The target is UPF0250 protein A9R00_04370 from Oceanospirillales.

Target sequence: MPIKSTLPKGALSGNKTPKDAPKIEFPCANYPVKVVGQCIAGYDTIVIEVMRRYDPSLDISKVHAKDSAKGTFRSITLYINATGKDQLEKLHAELTSLDCVKMVM

Starting antibody Fv, numbered sequentially along its heavy (H:) and light (L:) chains: VH: QVQLVQSGAEVKKPGASVKVSCKASGYTFTDYPLNWMRQAPGQGLEWMGWISPLIGRLKYADKFQGRVTFTLDTSISTAYMELSRLRSDDTAVYYCARDPYLSPYYFAYWGQGTLVTVSS VL: DVVMTQSPLSLPVTLGQPASISCRSSQSLVNFDGNTLLHWYLQKPGQSPQLLIYKASNRASGVPDRFSGSGSGTDFTLKISRVEAEDVGVYYCMQSIQEPLTFGQGTKLEIK

In silico complex, binder last:
Amino acid sequence: MPIKSTLPKGALSGNKTPKDAPKIEFPCANYPVKVVGQCIAGYDTIVIEVMRRYDPSLDISKVHAKDSAKGTFRSITLYINATGKDQLEKLHAELTSLDCVKMVM
Amino acid sequence: QVQLVQSGAEVKKPGASVKVSCKASGYTFTDYPLNWMRQAPGQGLEWMGWISPLIGRLKYADKFQGRVTFTLDTSISTAYMELSRLRSDDTAVYYCARDPYLSPYYFAYWGQGTLVTVSS
Amino acid sequence: DVVMTQSPLSLPVTLGQPASISCRSSQSLVNFDGNTLLHWYLQKPGQSPQLLIYKASNRASGVPDRFSGSGSGTDFTLKISRVEAEDVGVYYCMQSIQEPLTFGQGTKLEIK
């Protein structure tokens, strides 16, 4: 089964080992979410539509997109107001459920 | 219901420009990109690129880079394709098309086509 | 660019008989999630293309079950089990695995 998210397991739950493991303090403004997927027109729209459901204040003017050299993949980075780990976990789960999405970082 | 209604046929001379419109209705215009294709007489379909009203991004197929311009007027839910420095081999029917909801891989909705004839 | 090659380019068929159209891609159309990004369109005389089959084998809404699609990563087939007069037109395969999106040359189906 292909892996659609690179967010480390436990990163949002305050991983217990080691003691200085990364933590996310909420609320976290301008939290970057990078989505890698199919290099096709509708990809951006679908990703943004999902993102809006988890952050209605999403500023789409700050969208950053790159295409791979072969034109096979597109990454899109958006910045959200991250309000909790449940929000981020549900967002990542929904994004990775999209068949046009390869990876969420 | 989704509709894409295009502007009427055009006759142009070589070296001129043409601007084809595609007026959308039956959906939120800014939520979907529009793709442009063309079809020369007796020939197959050729993808020209896309424009996304949502994020203001666009892509031109390499073949048309430098000659084609996609624009939008969101106040009237209309997209435009302008092709400049026309040649006789630009004679074609030009189409706009949209993908279905949540499946960006194929085109479920097509405009009726706009014949552009380039002759001296 | 992904090159799409159709055969035959001209297909005369007797009404009621089966028809088969081949499409071959210059590279695999299997996406990272296992979907096959090969689609079929019919362009009836004087009309815009209409979607027939998406993702190799799924019939679009309203498409009769006499149409079926199949294929592997580079080799695809559209079949019509019994050709009817309304099936006349040009059939195109299209790939959407990567930009630029590319079409086959078309197969003109005619009643003989």

All structures and effects on binding are computed predictions, untested by experiment.

How does the starting design, the initial reference, respond to H:Asp31 to Ser in CDR-H1 plus L:Phe32 to Asn in CDR-L1?

The variant scores below it and has no reliable pose. In the reference, the H:Asp31 backbone hydrogen-bonds to target Thr45, and L:Phe32 rests against target Phe73, Cys100, Val101 and Lys102. A small polar side chain probably covers that surface poorly, though either substitution could contribute.

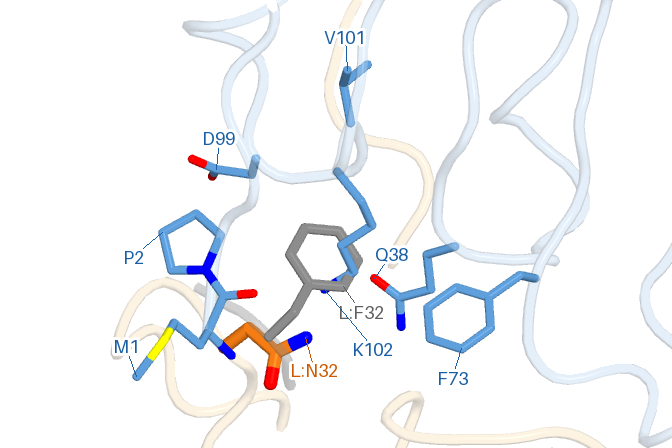
L:Phe32 to Asn near target Phe73, Val101 and Lys102, with the old side chain gray, the new orange and target residues blue. Here and below, any dashes link polar atoms that lie close in one sampled model; some don't hold up in repeat predictions, and the text doesn't count them.

What does H:Asp31 to Ser do alone?

It is expected to hurt, and the pose is uncertain. Serine could make the same backbone bond to target Thr45, so the contacts leave this result unexplained.

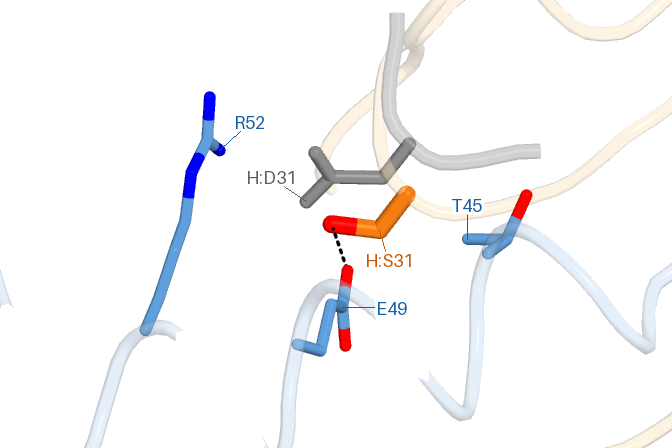
H:Asp31 to Ser near target Thr45, Glu49 and Arg52.

What follows from L:Glu99 to Asp in CDR-L3?

Affinity is expected to fall, and no dependable pose emerges. The glutamate touches target Cys39 and forms a salt bridge with target Arg74, despite lying near target Asp67. Aspartate keeps the charge but is one carbon shorter, so reach may matter.

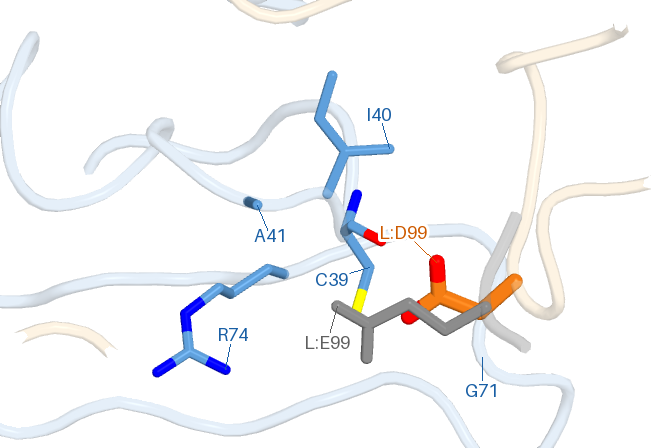
L:Glu99 to Asp near target Cys39 and Arg74.

How does H:Pro33 to Ser in CDR-H1 fare with L:Glu99 to Leu?

The pair scores below the reference, with an unsettled pose. The proline lies against target Ala41 and Gly42, a fit that flexible, polar serine may loosen, while leucine cannot form the salt bridge to target Arg74. Their effects cannot be separated.

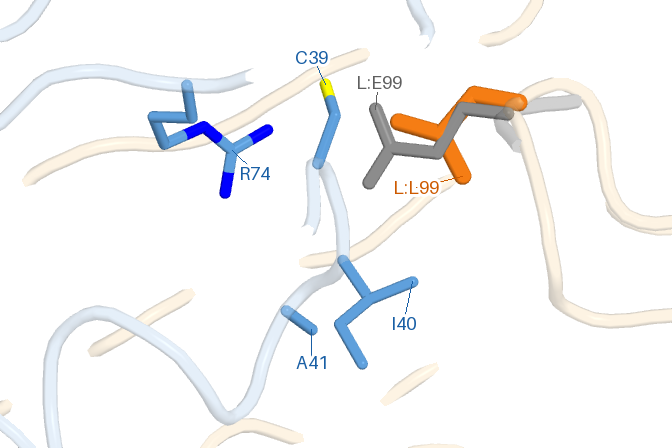
L:Glu99 to Leu, overlaid on the reference pose, near target Cys39 and Arg74.

What if H:Leu54 to Ile in CDR-H2 accompanies L:Glu99 to Asp?

This is expected to reduce affinity. H:Leu54 fits against target Thr45, Ile48 and Ile60. Isoleucine branches closer to the backbone and may fit differently, but no trustworthy pose shows this, and the aspartate already scores lower alone.

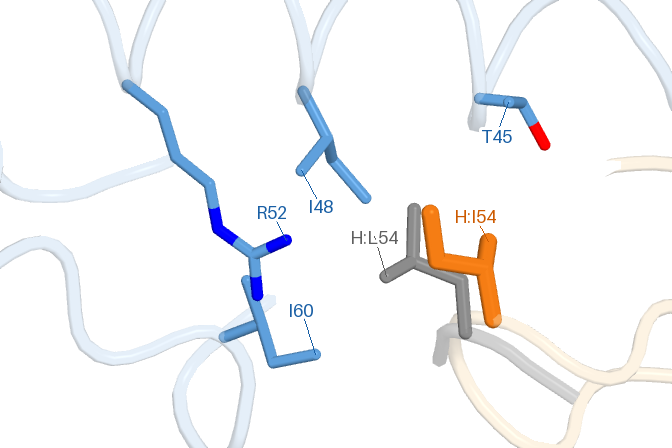
H:Leu54 to Ile near target Thr45, Ile48 and Ile60.

Where does H:Asp31 to Tyr with L:Phe32 to Glu rank?

It scores below the reference and cannot be placed reliably. Glutamate would bring a charge to the largely nonpolar surface around target Phe73 and Val101, and tyrosine would add bulk near target Thr45. Either could be costly.

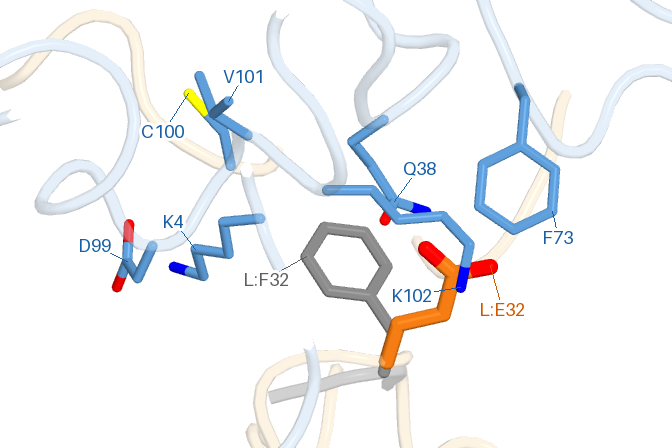
L:Phe32 to Glu, overlaid on the reference pose, near target Phe73 and Val101.

What comes of H:Ile55 to Val in CDR-H2 plus H:Tyr105 to His in CDR-H3?

Together they are expected to hurt, leaving the pose in doubt. H:Ile55 contacts target Asp44, while H:Tyr105 covers target Gln38, Ile40, Asp99 and Cys100 and hydrogen-bonds to the backbone of the last two. Both replacements are smaller, so lost packing is plausible.

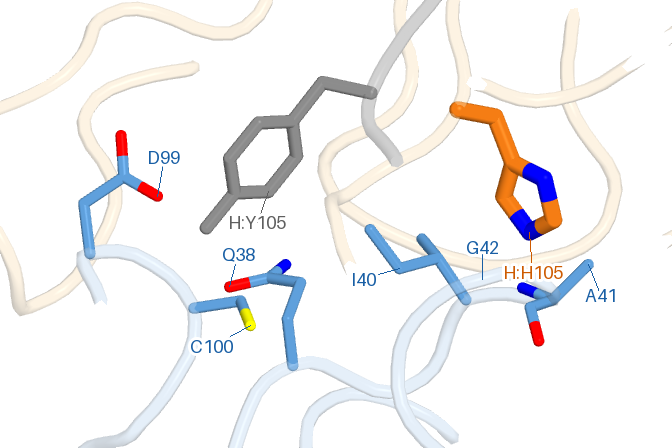
H:Tyr105 to His, overlaid on the reference pose, near target Gln38, Ile40 and Cys100.

How does L:Phe32 to Trp combine with L:Glu99 to Asp?

The variant scores below the reference, again without a clear pose. The larger ring might crowd the surface by target Phe73, but the aspartate could explain the result by itself.

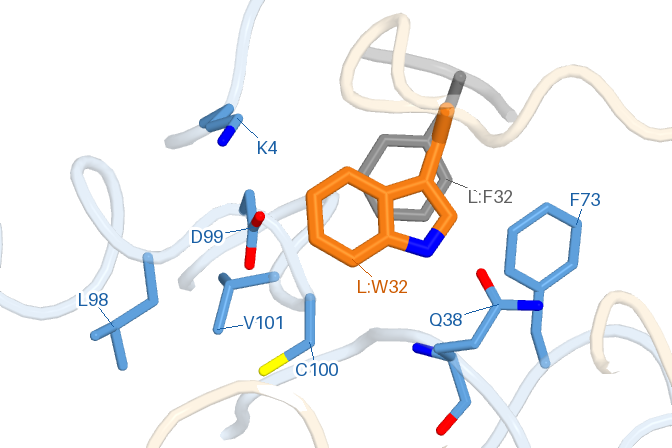
L:Phe32 to Trp, overlaid on the reference pose, near target Phe73 and Val101.

What is the effect of L:Asp33 to Asn in CDR-L1?

It is expected to enhance affinity greatly, and the variant becomes the reference. The aspartate sits close to target Asp99, another negative charge. Asparagine is similar in size but neutral, and it hydrogen-bonds to the backbone of target Asp99 and Val101. Exchanging repulsion for hydrogen bonds probably explains the gain. Elsewhere, H:Arg57 gains a salt bridge to target Asp67, H:Ile55 reaches target Val63, and H:Tyr105 adds a hydrogen bond to target Asp99.

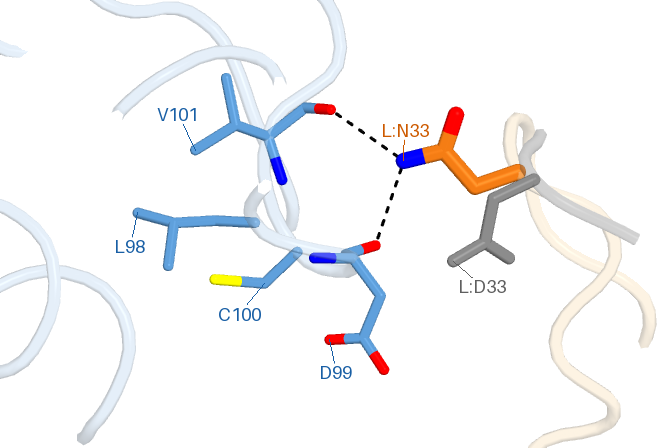
L:Asp33 to Asn near target Asp99 and Val101.

How does H:Arg57 to Leu in CDR-H2 compare?

It scores far below the new reference. Although close to target Arg74, the arginine forms salt bridges with target Asp44 and Asp67 and touches target Ala65. Leucine makes no lasting contact, which suggests that this acidic area favors a long, positive side chain.

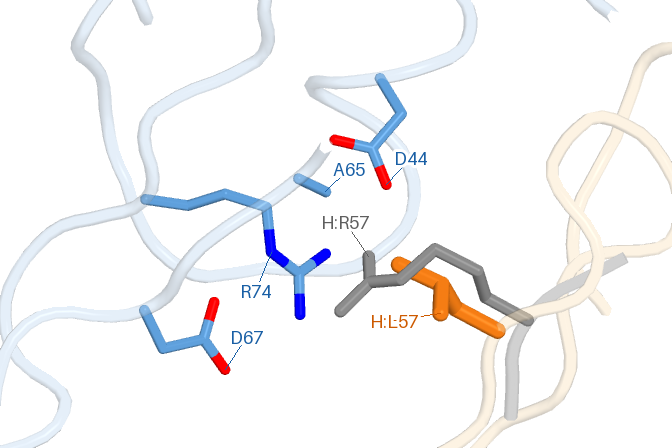
H:Arg57 to Leu near target Asp44, Asp67 and Arg74.

What happens with H:Ser52 to Glu in CDR-H2 and H:Tyr105 to Phe?

The pair is expected to help, and both are carried forward. Where serine has no stable contact, glutamate reaches the backbone of target Gly42 and Thr45 and the Thr45 side chain with hydrogen bonds. Phenylalanine gives up the tyrosine's hydrogen bonds but keeps its packing, and H:Asp31 loses its bond to target Thr45. The hydroxyl thus seems dispensable here, though neither substitution can be credited alone.

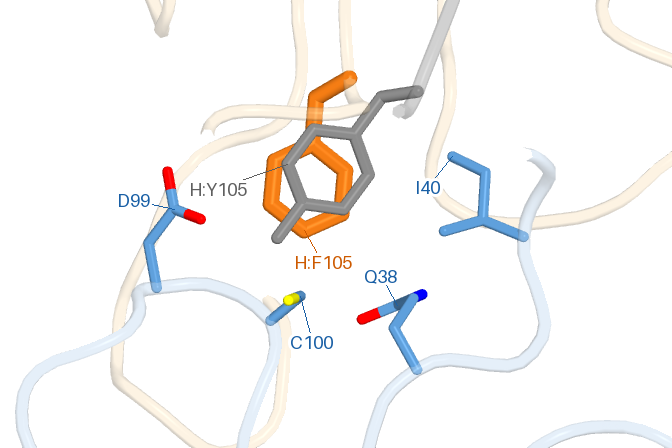
H:Tyr105 to Phe near target Gln38, Ile40, Asp99 and Cys100.

What about H:Leu102 to Tyr in CDR-H3 together with L:Phe32 to Tyr?

Affinity is expected to drop sharply. H:Leu102 packs against target Leu98, whereas its replacement only grazes target Ile46 and Asp99. L:Tyr32 keeps most of the ring's contacts and adds hydrogen bonds to the backbone of target Gln38 and Cys100. Lost leucine packing or the cost of burying a hydroxyl may outweigh those bonds.

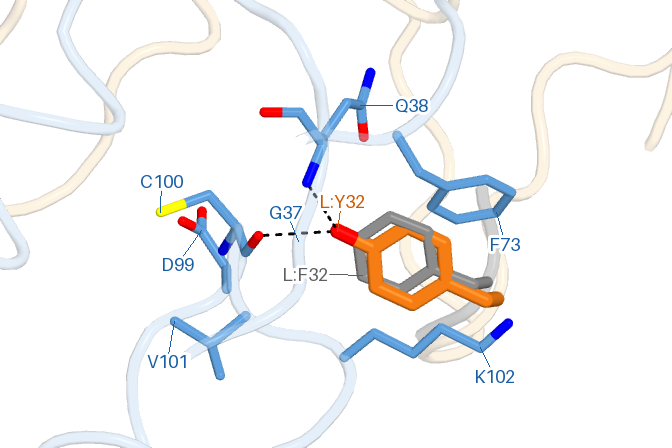
L:Phe32 to Tyr near target Gln38, Phe73 and Cys100.

How does H:Asp99 to Ile in CDR-H3 perform?

It scores above the reference and is kept. The aspartate only brushes target Ala41, and isoleucine is similarly marginal at target Gly42 and Ile46, so direct contacts explain little. Removing a charge beside this nonpolar surface may be the benefit.

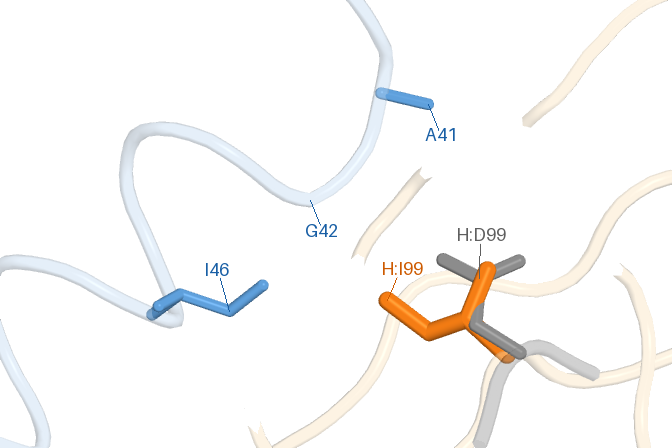
H:Asp99 to Ile near target Ala41, Gly42 and Ile46.

What results from H:Arg57 to Glu plus H:Ile99 to Val?

The variant scores far below the reference and lacks a credible pose. Reversing the charge would turn the salt bridge with target Asp44 into repulsion. That reading agrees with the leucine result at H:57, although the smaller valine may also contribute.

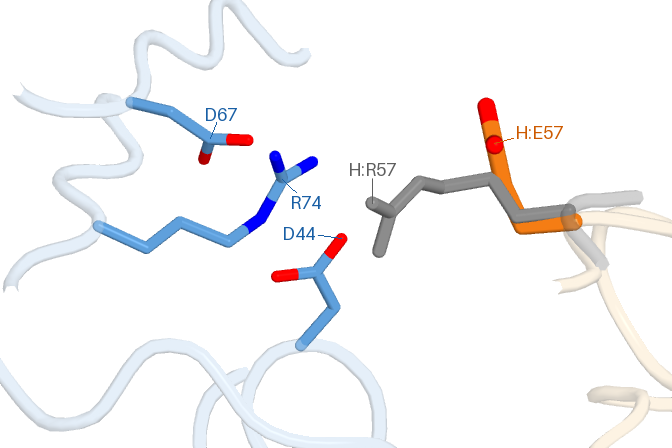
H:Arg57 to Glu, overlaid on the reference pose, near target Asp44, Asp67 and Arg74.

How do H:Asp31 to Gly and, in CDR-H2, H:Trp50 to Pro fare together?

They are expected to enhance affinity, and both enter the reference. Glycine removes a negative charge that now lies near target Glu49, and proline keeps the tryptophan's contact with target Ala41. L:Glu99 gains contact with target Ile40 and a hydrogen bond to the Ala41 backbone, while H:Arg57 loses its salt bridge to target Asp44. Less repulsion and a resettled interface may both help, but neither substitution is tested alone.

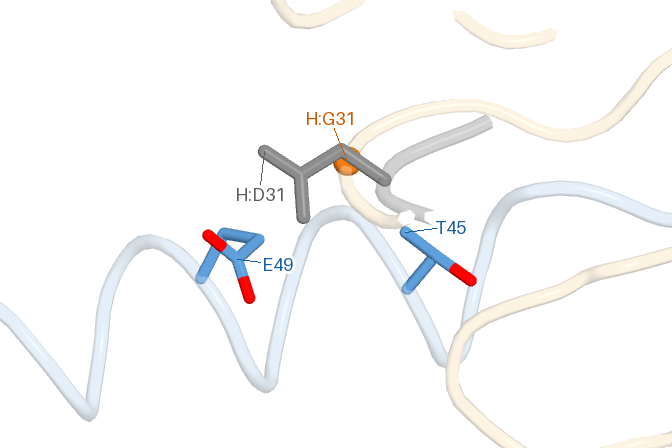
H:Asp31 to Gly near target Thr45 and Glu49.

What do H:Tyr32 to Phe and H:Pro33 to Ala do in CDR-H1?

The variant scores about level with the reference, which stays. Either aromatic ring only skims target Thr45. Alanine touches target Gly42 more lightly than proline does, but H:Glu52 gains contact there and a bond to the target Thr45 backbone, perhaps compensating.

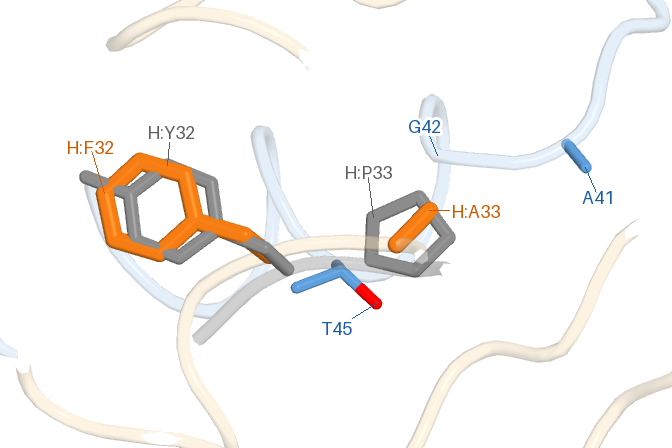
H:Pro33 to Ala and H:Tyr32 to Phe near target Ala41, Gly42 and Thr45.

Where does H:Ile55 to Tyr stand when paired with H:Ser103 to Val in CDR-H3?

It is expected to hurt substantially. Tyrosine extends the contact with target Asp44 to Ile48 and Val63, but valine cannot make serine's hydrogen bond to target Asp99. That aspartate also loses its backbone bond with L:Asn31 and its packing with L:Lys55. Disrupting this polar network may cost more than the added packing returns, though the tyrosine could itself be unfavorable.

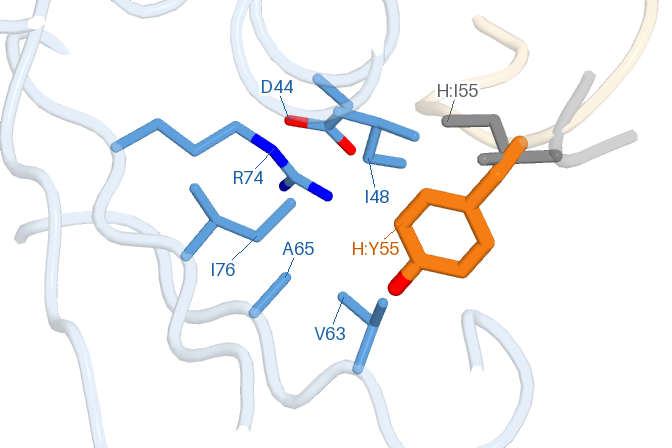
H:Ile55 to Tyr near target Asp44, Ile48 and Val63.

The best design overall scores far above the start and has a confidently modeled interface. It carries H:Asp31 to Gly, H:Trp50 to Pro, H:Ser52 to Glu, H:Asp99 to Ile, H:Tyr105 to Phe and L:Asp33 to Asn.

Its sequence: VH: QVQLVQSGAEVKKPGASVKVSCKASGYTFTGYPLNWMRQAPGQGLEWMGPIEPLIGRLKYADKFQGRVTFTLDTSISTAYMELSRLRSDDTAVYYCARIPYLSPFYFAYWGQGTLVTVSS VL: DVVMTQSPLSLPVTLGQPASISCRSSQSLVNFNGNTLLHWYLQKPGQSPQLLIYKASNRASGVPDRFSGSGSGTDFTLKISRVEAEDVGVYYCMQSIQEPLTFGQGTKLEIK

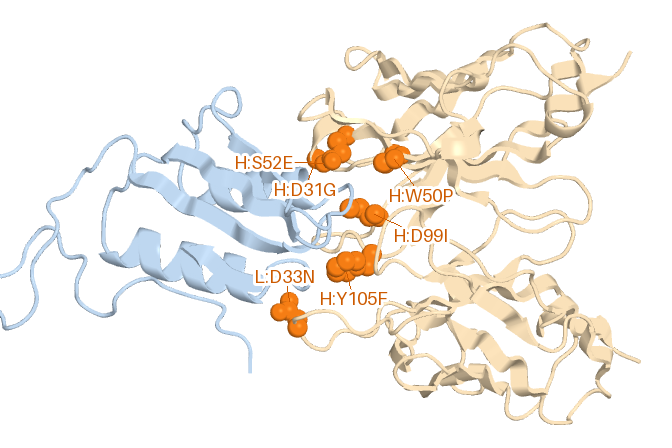
The whole final complex, with the target pale blue, the binder pale orange and side chains that differ from the start as orange spheres.

Against this target, the predictions favor a core of nonpolar side chains: L:Phe32 on target Phe73 and Val101, H:Pro104 and H:Phe105 around target Ile40 and Cys100, H:Leu102 on target Leu98, and H:Leu54 on target Ile48 and Ile60. Around target Asp99 they favor neutral hydrogen-bonding groups at L:31, L:33 and H:103, alongside the positive L:Lys55. Long side chains appear to suit the stretch around target Ala41, with glutamates at H:52 and L:99 reaching its backbone. Arginine is preferred at H:57, even though its salt bridges do not persist in the final model.

The predictions argue against an acid at L:33 or H:99, a shorter acid at L:99, serine at H:31, and leucine at H:57. Glutamate at H:57 and replacements for L:Phe32, H:Leu102 or H:Ser103 also look risky, although that evidence comes only from paired substitutions.